Substitutions in a nanobody against a xanthine dehydrogenase accessory factor

The target is a xanthine dehydrogenase accessory factor from Gammaproteobacteria, possibly a single domain of it.

Target sequence: MQVDGERISIRMGAVYRVLLAGLSPVAEFCASFAVAMGYEVIVCDPRVEVTSGFSMPGVEVRGVLPAVFIAEGGCHSSTAVLALTHDPKLDDLSMLEAVRTEAFYIGAMGSMRTSSKRLERLGRIGGLDARVLERIHAPIGLNLGSKTPSEIAIAVMADILRVANGVSRAEV

Starting nanobody, numbered sequentially along the chain like the target: EVQLVESGGGLVQAGGSLRLSCVASGITVEDSIMAWYRQPPGNERDWVATIYQEIIYYADSVKGRFTVSRDNAKNTLYLQMNSLEPEDTATYYCWDYRRRIWGQGTLVTVSS

The two are predicted to dock like this:
């Protein structure tokens, strides 16, 4: 705890945030793991039928388009933005806004082929150059041979932890 | 140069309808990701709706009452507003995601 003359600043360590840009089985497992890791967890999904049926202790649910939440200051430098849906337009919008923030981790789910097509599409529709697109982890997560939603979520959370700790993929 | 020009605002009684237009130049509305926002008097801009190709996302406060559409021949984005309430009073803006530009806005006033 550090005190200066005009204000009191208490820094207990960085509070990491996981922003789930839309719900899916993978996103739900990521939420559960992120809560267990002590992260602040926010889910944004504009679909009322999806958000009304989801509740998880430690997770804040917002019935809003993820891109809107992101554009309105929903990301800080300790935020990981995860686009883990099968709705490519929802995920595209999330990525377009996330790359304009200071979020330390930005990623989108997909195969190698799907991820390459997404990056090409984002460059075209968003007018984004290669340097900006390189911020997007696509495919998201470590390549661990993950097959189930929970295994995919583990690979995602491990990659977030790796990046948060400044560890290159060559070292893991 | 890209310009977005909103029109169609005015005074309307609660329960009434208005259609707003956003005429674009320098971009093609059909190929664009665009949005409607509104700014109530003395408040921040609030998101209303976003259109990306054939998919439209709406804010909860306007779902079922507002509809976004395009006329590609006129290069125009529309916002059809039905069942208007006094809380819908705002200056309405269209927004282009790629260019990050706003129009000048059109005022909608809903009287009780």

The structures here are computed, so every effect on binding is a prediction rather than a measurement.

1. The first variant makes E54→Q, I55→W and Y57→I in the nanobody's CDR2. In the starting design, E54 forms a salt bridge with target K89 and I55 rests against the same lysine. Y57 lies against target P46, L65, L90 and L93, hydrogen bonding to D87 and the backbone of L90. Predicted affinity falls sharply, and the model finds no reliable binding geometry. Losing a charge pair, adding bulk beside K89 and removing a well-connected ring could each contribute. The starting design remains the running best.

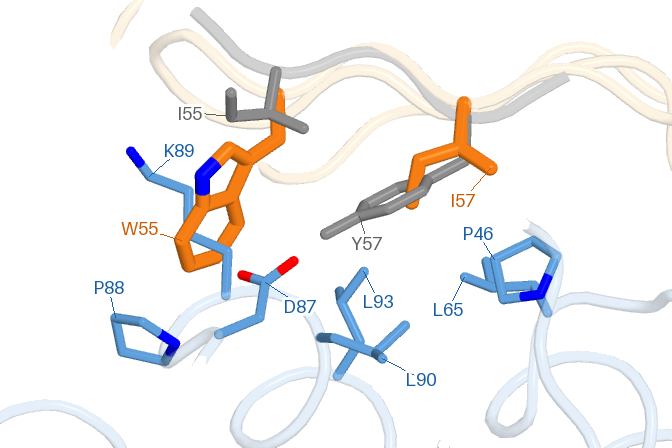
Y57→I and I55→W laid onto the starting pose near target L65, D87, K89 and L90, with old side chains gray, new ones orange and target residues blue. These views use one predicted model apiece and draw its polar contacts as dashes; the description keeps to bonds found in a majority of the models.

2. Next come Y52→D and Y57→R in CDR2, with R98→V in CDR3. Y52 covers target K89, D92, L93 and I125 and hydrogen bonds to D92, while Y57 sits among the target's leucines. R98 lies along target I125, G126 and G127 and hydrogen bonds to the backbone of R124. The variant scores far below the running best and cannot be placed with confidence. A plausible reading is that charged side chains suit neither aromatic site, with aspartate at 52 also facing the like charge of target D92.

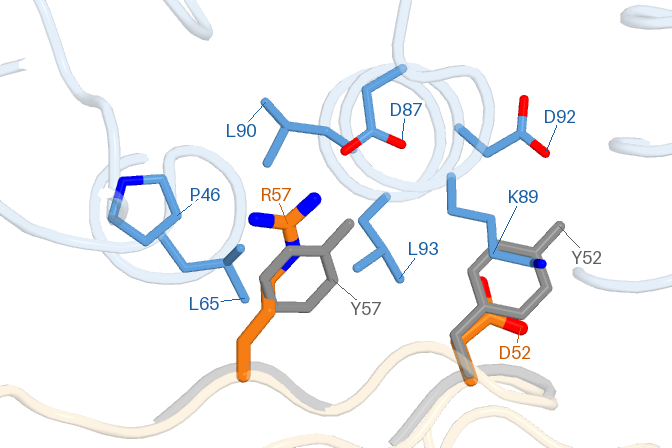
Y57→R and Y52→D superimposed on the starting pose, with target L65, D87, D92 and L93.

3. This variant combines T50→S, I55→V and R98→H. Binder T50 touches target L93, I55 touches K89, and R98 reaches the stretch from R124 to G127. Together the substitutions are predicted to impair binding severely, and no dependable pose emerges. All three shorten a contacting side chain, which may loosen the fit, but there are no trustworthy contacts to show which matters.

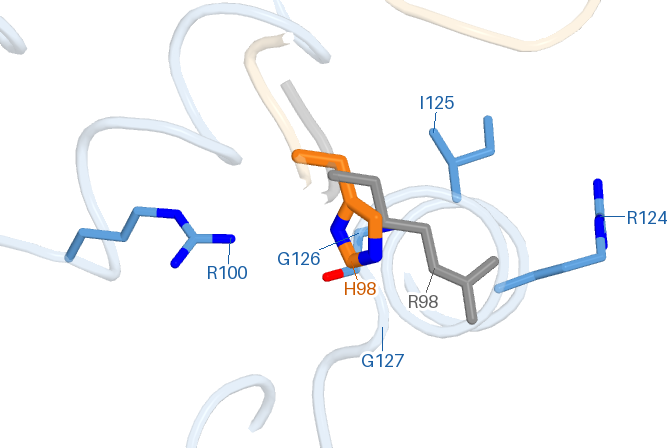
R98→H beside target R124, I125, G126 and G127.

4. Y52→G is tested alone, removing the side chain that spans target K89, D92, L93 and I125. The change is predicted to destabilize the complex greatly, leaving the nanobody's placement uncertain. This single substitution shows that position 52 matters. Glycine probably leaves a gap over the target's helical surface, and may also make CDR2 more flexible.

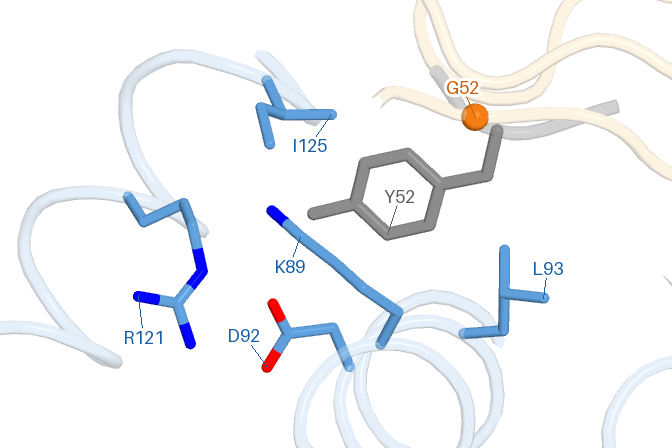
Y52→G with target K89, D92, L93 and I125.

5. Here the substitutions are I33→V in CDR1, Y52→K in CDR2 and R100→F in CDR3. I33 contacts target L93 and I125, the same pair that Y52 helps cover. Binder R100 forms a salt bridge with target E97 while lying against the target's own R100. Predicted affinity falls steeply, again without a credible pose. Lysine at 52 would put positive charge beside target K89, and phenylalanine cannot pair with E97, though their effects cannot be separated.

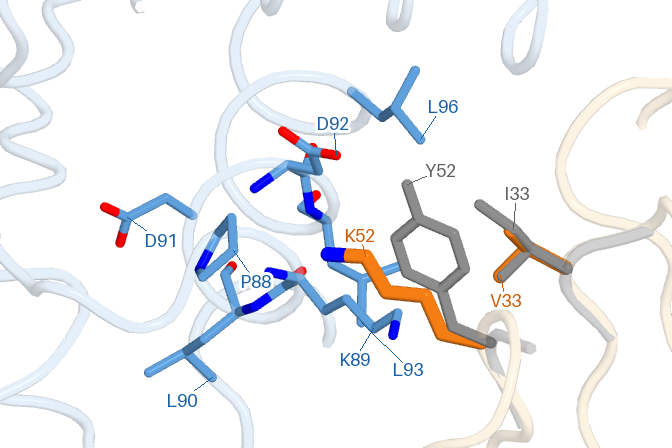
Y52→K and I33→V overlaid on the starting pose, near target K89, D92, L93 and L96.

6. Y52→F, Q53→D and I55→S all alter CDR2 residues that touch target K89. Q53 hydrogen bonds to that lysine, and the Y52 hydroxyl bonds to target D92. The variant scores above the starting design and becomes the running best, with all three substitutions carried forward. F52 keeps a ring against K89, D92 and L93, D53 forms a salt bridge with K89, and S55 only grazes it. Binder Y57 loses its bond to the L90 backbone, and R98 its contact with G127. A second acidic residue alongside E54 is a likely source of the gain, although this variant does not isolate it.

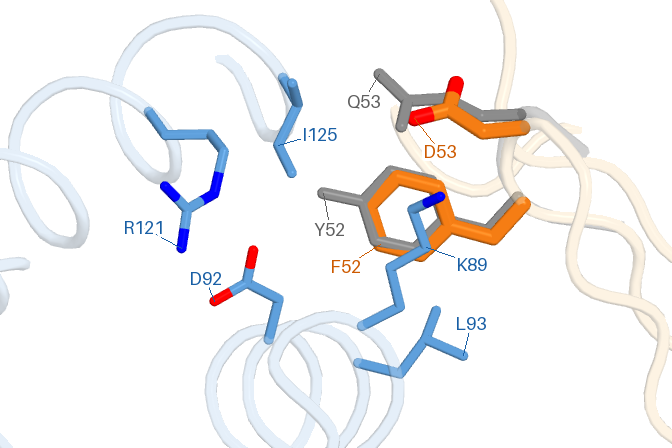
Y52→F and Q53→D near target K89, D92 and L93.

7. R98→I replaces the CDR3 arginine that lies on target I125 and G126 and hydrogen bonds to the R124 backbone. Predicted affinity rises, and I98 joins the running best. The isoleucine touches I125 and gives up the hydrogen bond. Elsewhere, binder Y57 regains its bond to the L90 backbone, while both it and F52 lose contact with target L93. A compact hydrophobic side chain probably suits I125 better than a long charged one, especially with target R100 and R124 nearby.

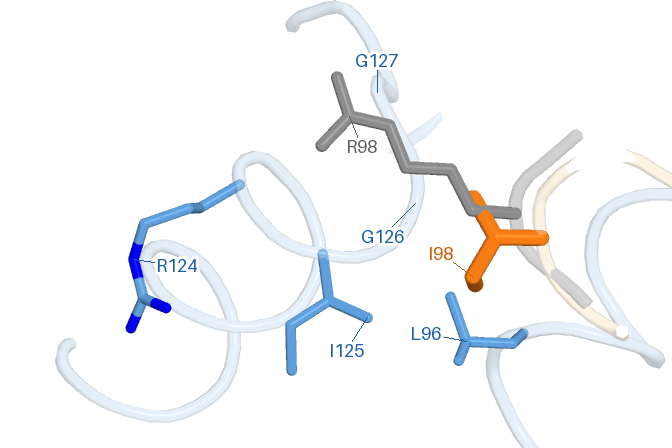
R98→I with target L96, R124, I125 and G126.

8. R100→H changes the binder arginine that pairs with target E97 and lies close to target R100. This is predicted to impair binding, so arginine stays. H100 still touches target R100, but both the salt bridge and the like-charge pairing are gone. Binder F52 and Y57 recover contact with L93, and Y97 picks up target A67, without making up the difference. The attraction to E97 appears to be worth more than relief from the neighboring positive charge.

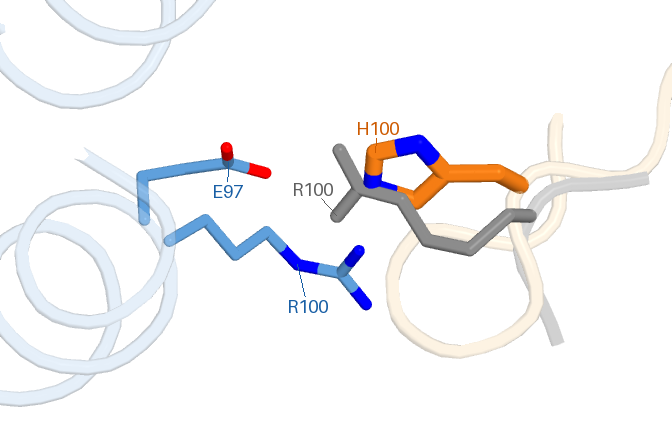
Binder R100→H beside target E97 and R100.

9. The next variant carries Y58→R, I98→M and R100→G. Binder Y58 only brushes target P46, I98 sits on I125, and R100 supplies the salt bridge to E97. It scores well below the running best, by a large margin. R58 remains marginal at P46, M98 touches G126 instead of I125, and G100 makes no lasting contact. Binder T50 also loses target L65 and Y97 loses L93, although F52 and Y57 regain L93. The missing salt bridge fits the previous result, but the other substitutions may add to the loss.

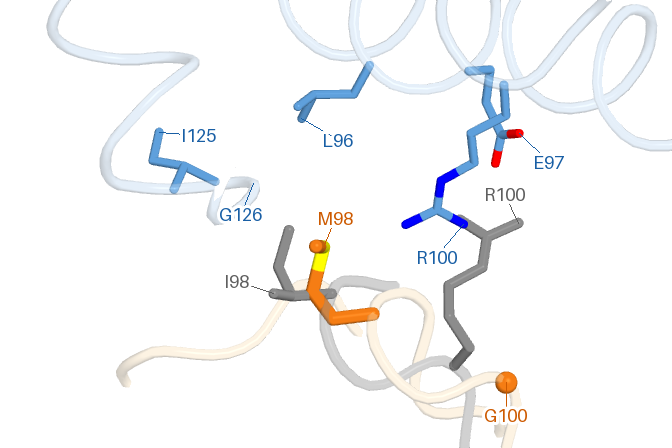
I98→M and R100→G with target E97, R100, I125 and G126.

10. S32→A and M34→L in CDR1 accompany Y97→L in CDR3. Neither CDR1 residue contacts the target consistently, whereas Y97 rests on target L93 and E97. The combination is predicted to stabilize the complex, and all three enter the running best. A32 and L34 stay off the interface, and L97 touches only target E97. Meanwhile F52 and Y57 return to L93, and I98 reaches target L96. The smaller residue at 97 may let its neighbors settle onto these leucines, or the CDR1 changes may help from within the nanobody's fold.

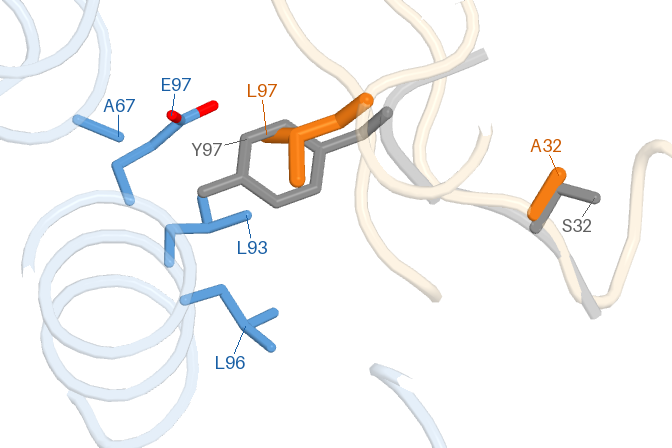
Y97→L and S32→A, with target A67, L93, L96 and E97 drawn.

11. F52→W, D53→W and Y57→H rework CDR2. In the running best, F52 covers target K89, D92, L93 and I125, and D53 pairs with K89. Y57 contacts L65, L90 and L93, with hydrogen bonds to D87 and the L90 backbone. Predicted affinity falls a long way, and the model cannot settle on a pose. Adjacent tryptophans may crowd K89 while removing a charge partner, and histidine offers the leucines less hydrophobic surface.

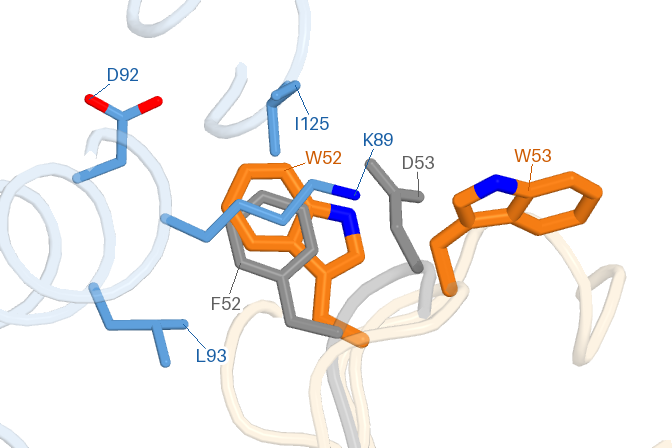
F52→W and D53→W near target K89, D92, L93 and I125.

12. Y57→W alone replaces the tyrosine that lies among target L65, L90 and L93 and bonds to D87 and the L90 backbone. Predicted affinity is essentially unchanged, and the running best keeps tyrosine. W57 lacks those hydrogen bonds but retains the leucines and extends to target P46 and K89. Broader packing seems to compensate, which suggests the polar contacts are replaceable if the ring is large enough.

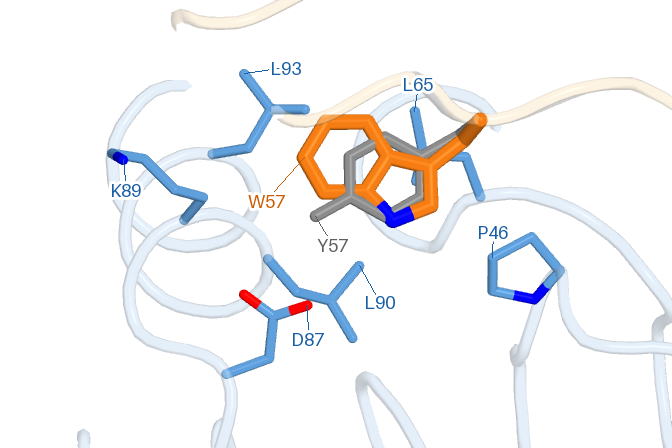
Y57→W among target P46, L65, D87, K89, L90 and L93.

13. Y57→R puts a positive charge in place of the same tyrosine, between the target's leucines and D87. The substitution is predicted to destabilize the complex severely, with no reliable pose. Arginine could in principle pair with D87, but it would bring charge into a largely hydrophobic patch near target R47 and K89. Since tryptophan is tolerated, the site probably favors a broad, uncharged ring.

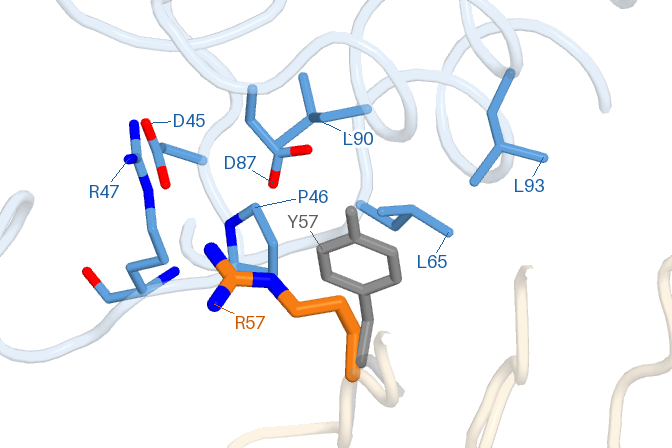
Y57→R placed on the running best's pose, near target R47, L65, D87, L90 and L93.

14. This variant makes S55→Y, Y57→F and L97→P. Binder S55 touches target K89, Y57 bonds to D87 and the L90 backbone, and L97 lies against target E97. It scores far below the running best, and its binding geometry is unresolved. Phenylalanine loses tyrosine's hydroxyl without gaining tryptophan's extra area. However, bulk at 55 or a proline distorting CDR3 could equally be responsible, so F57 cannot be judged alone.

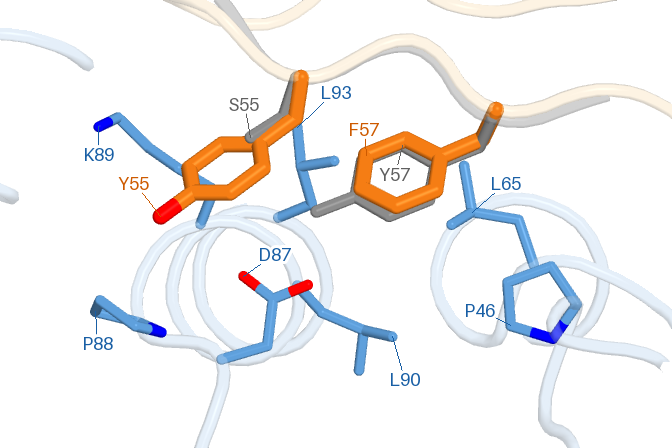
Y57→F and S55→Y laid onto the running best's pose, with target L65, D87, K89 and L90.

15. R100→W exchanges the binder arginine that pairs with target E97 and touches target R100 for a large aromatic residue. Predicted affinity falls sharply. W100 contacts both target residues and even hydrogen bonds to E97, but the salt bridge is lost. As with histidine, keeping contact is apparently not enough without the positive charge, and the rigid ring may also fit this polar site poorly.

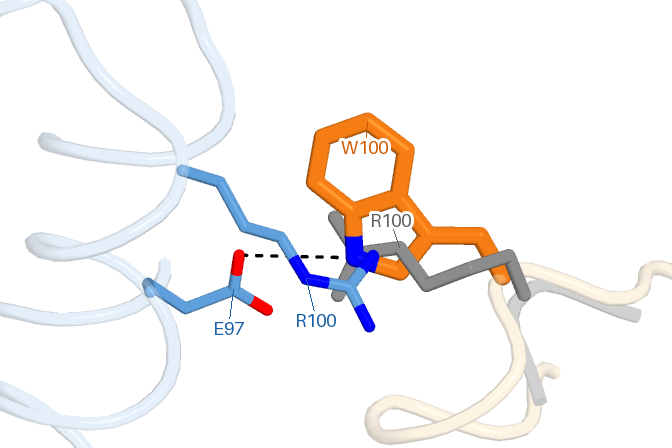
Binder R100→W against target E97 and R100.

16. F52→Y restores the original CDR2 residue, alongside L97→E and I98→Y. F52 covers target K89, D92, L93 and I125, L97 touches target E97, and I98 contacts L96, I125 and G126. The set is predicted to impair binding greatly. Y52 keeps its packing and regains the hydrogen bond to D92, but the binder's new E97 sits against the target's E97. Y98 loses L96, and framework W47 loses target V64. Repulsion between the glutamates and poorer hydrophobic packing are likelier causes than the restored tyrosine.

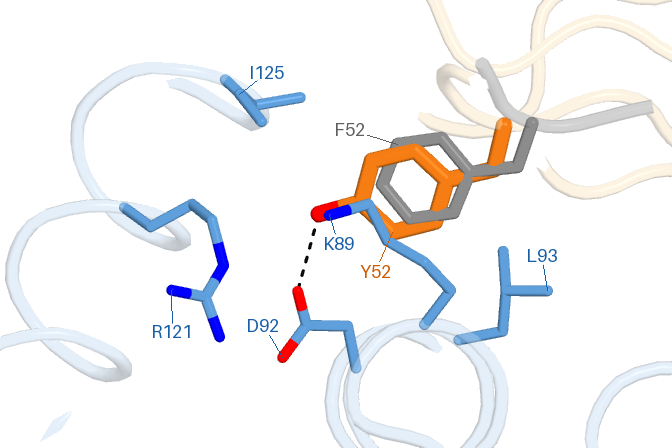
F52→Y with target K89, D92, L93 and I125.

17. T50→I, F52→L and R100→K come together here. Binder T50 touches target L65, F52 spans K89, D92, L93 and I125, and R100 pairs with E97. The variant scores far below the running best. I50 contacts L93 instead of L65, and L52 keeps K89 and L93 but loses D92 and I125. K100 preserves the salt bridge, so the altered packing at 50 and 52 is the more likely explanation, though lysine is never tested alone.

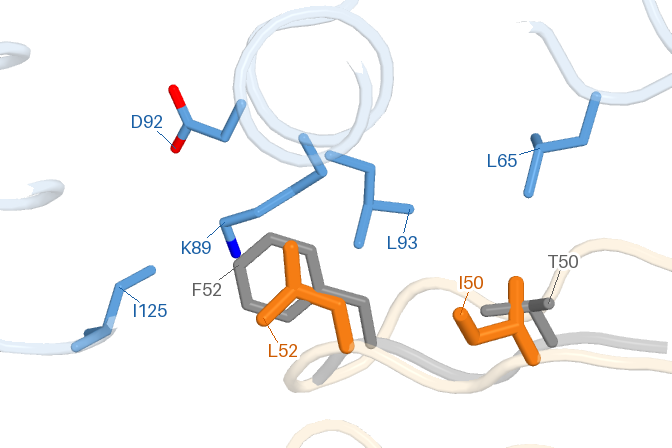
F52→L and T50→I among target L65, K89, D92, L93 and I125.

The best design overall is variant 10, which carries S32→A, M34→L, Y52→F, Q53→D, I55→S, Y97→L and R98→I. It scores far above the starting design, and its interface is modeled with confidence.

Final sequence: EVQLVESGGGLVQAGGSLRLSCVASGITVEDAILAWYRQPPGNERDWVATIFDESIYYADSVKGRFTVSRDNAKNTLYLQMNSLEPEDTATYYCWDLIRRIWGQGTLVTVSS

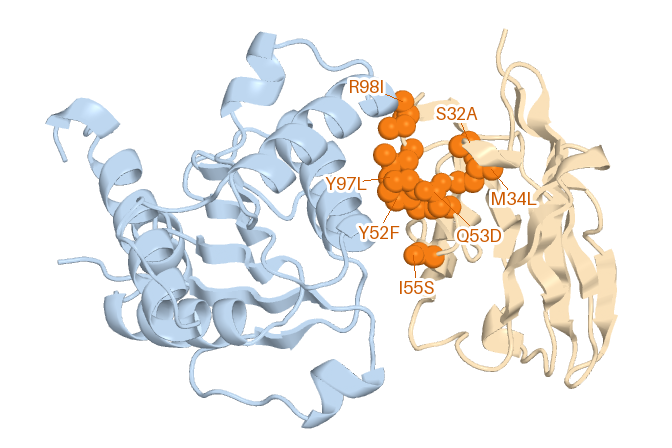
The final complex, with the target pale blue, the binder pale orange and the side chains that differ from the start as orange spheres.

Against this target, the predictions favor aromatic CDR2 residues over the hydrophobic surface around L65, L90 and L93. Binder position 52 does best in designs with phenylalanine, and position 57 takes tyrosine or tryptophan about equally well. Beside them, the favored design meets target K89 with acidic D53 and E54 and a small S55. In CDR3, the predictions favor isoleucine at 98 against target L96 and I125, and arginine at 100 to pair with target E97, despite the nearby target R100. Leucine at 97 is part of a favorable combination. Binder I33, W47, T50 and K63 supply supporting contacts but are never varied alone.

The clearest things to avoid, each predicted to weaken binding on its own, are glycine at 52, arginine at 57, and histidine or tryptophan at 100. Charge at 52, bulky rings at 53 or 55, and glutamate or proline at 97 also look unfavorable, though that evidence comes only from combined substitutions.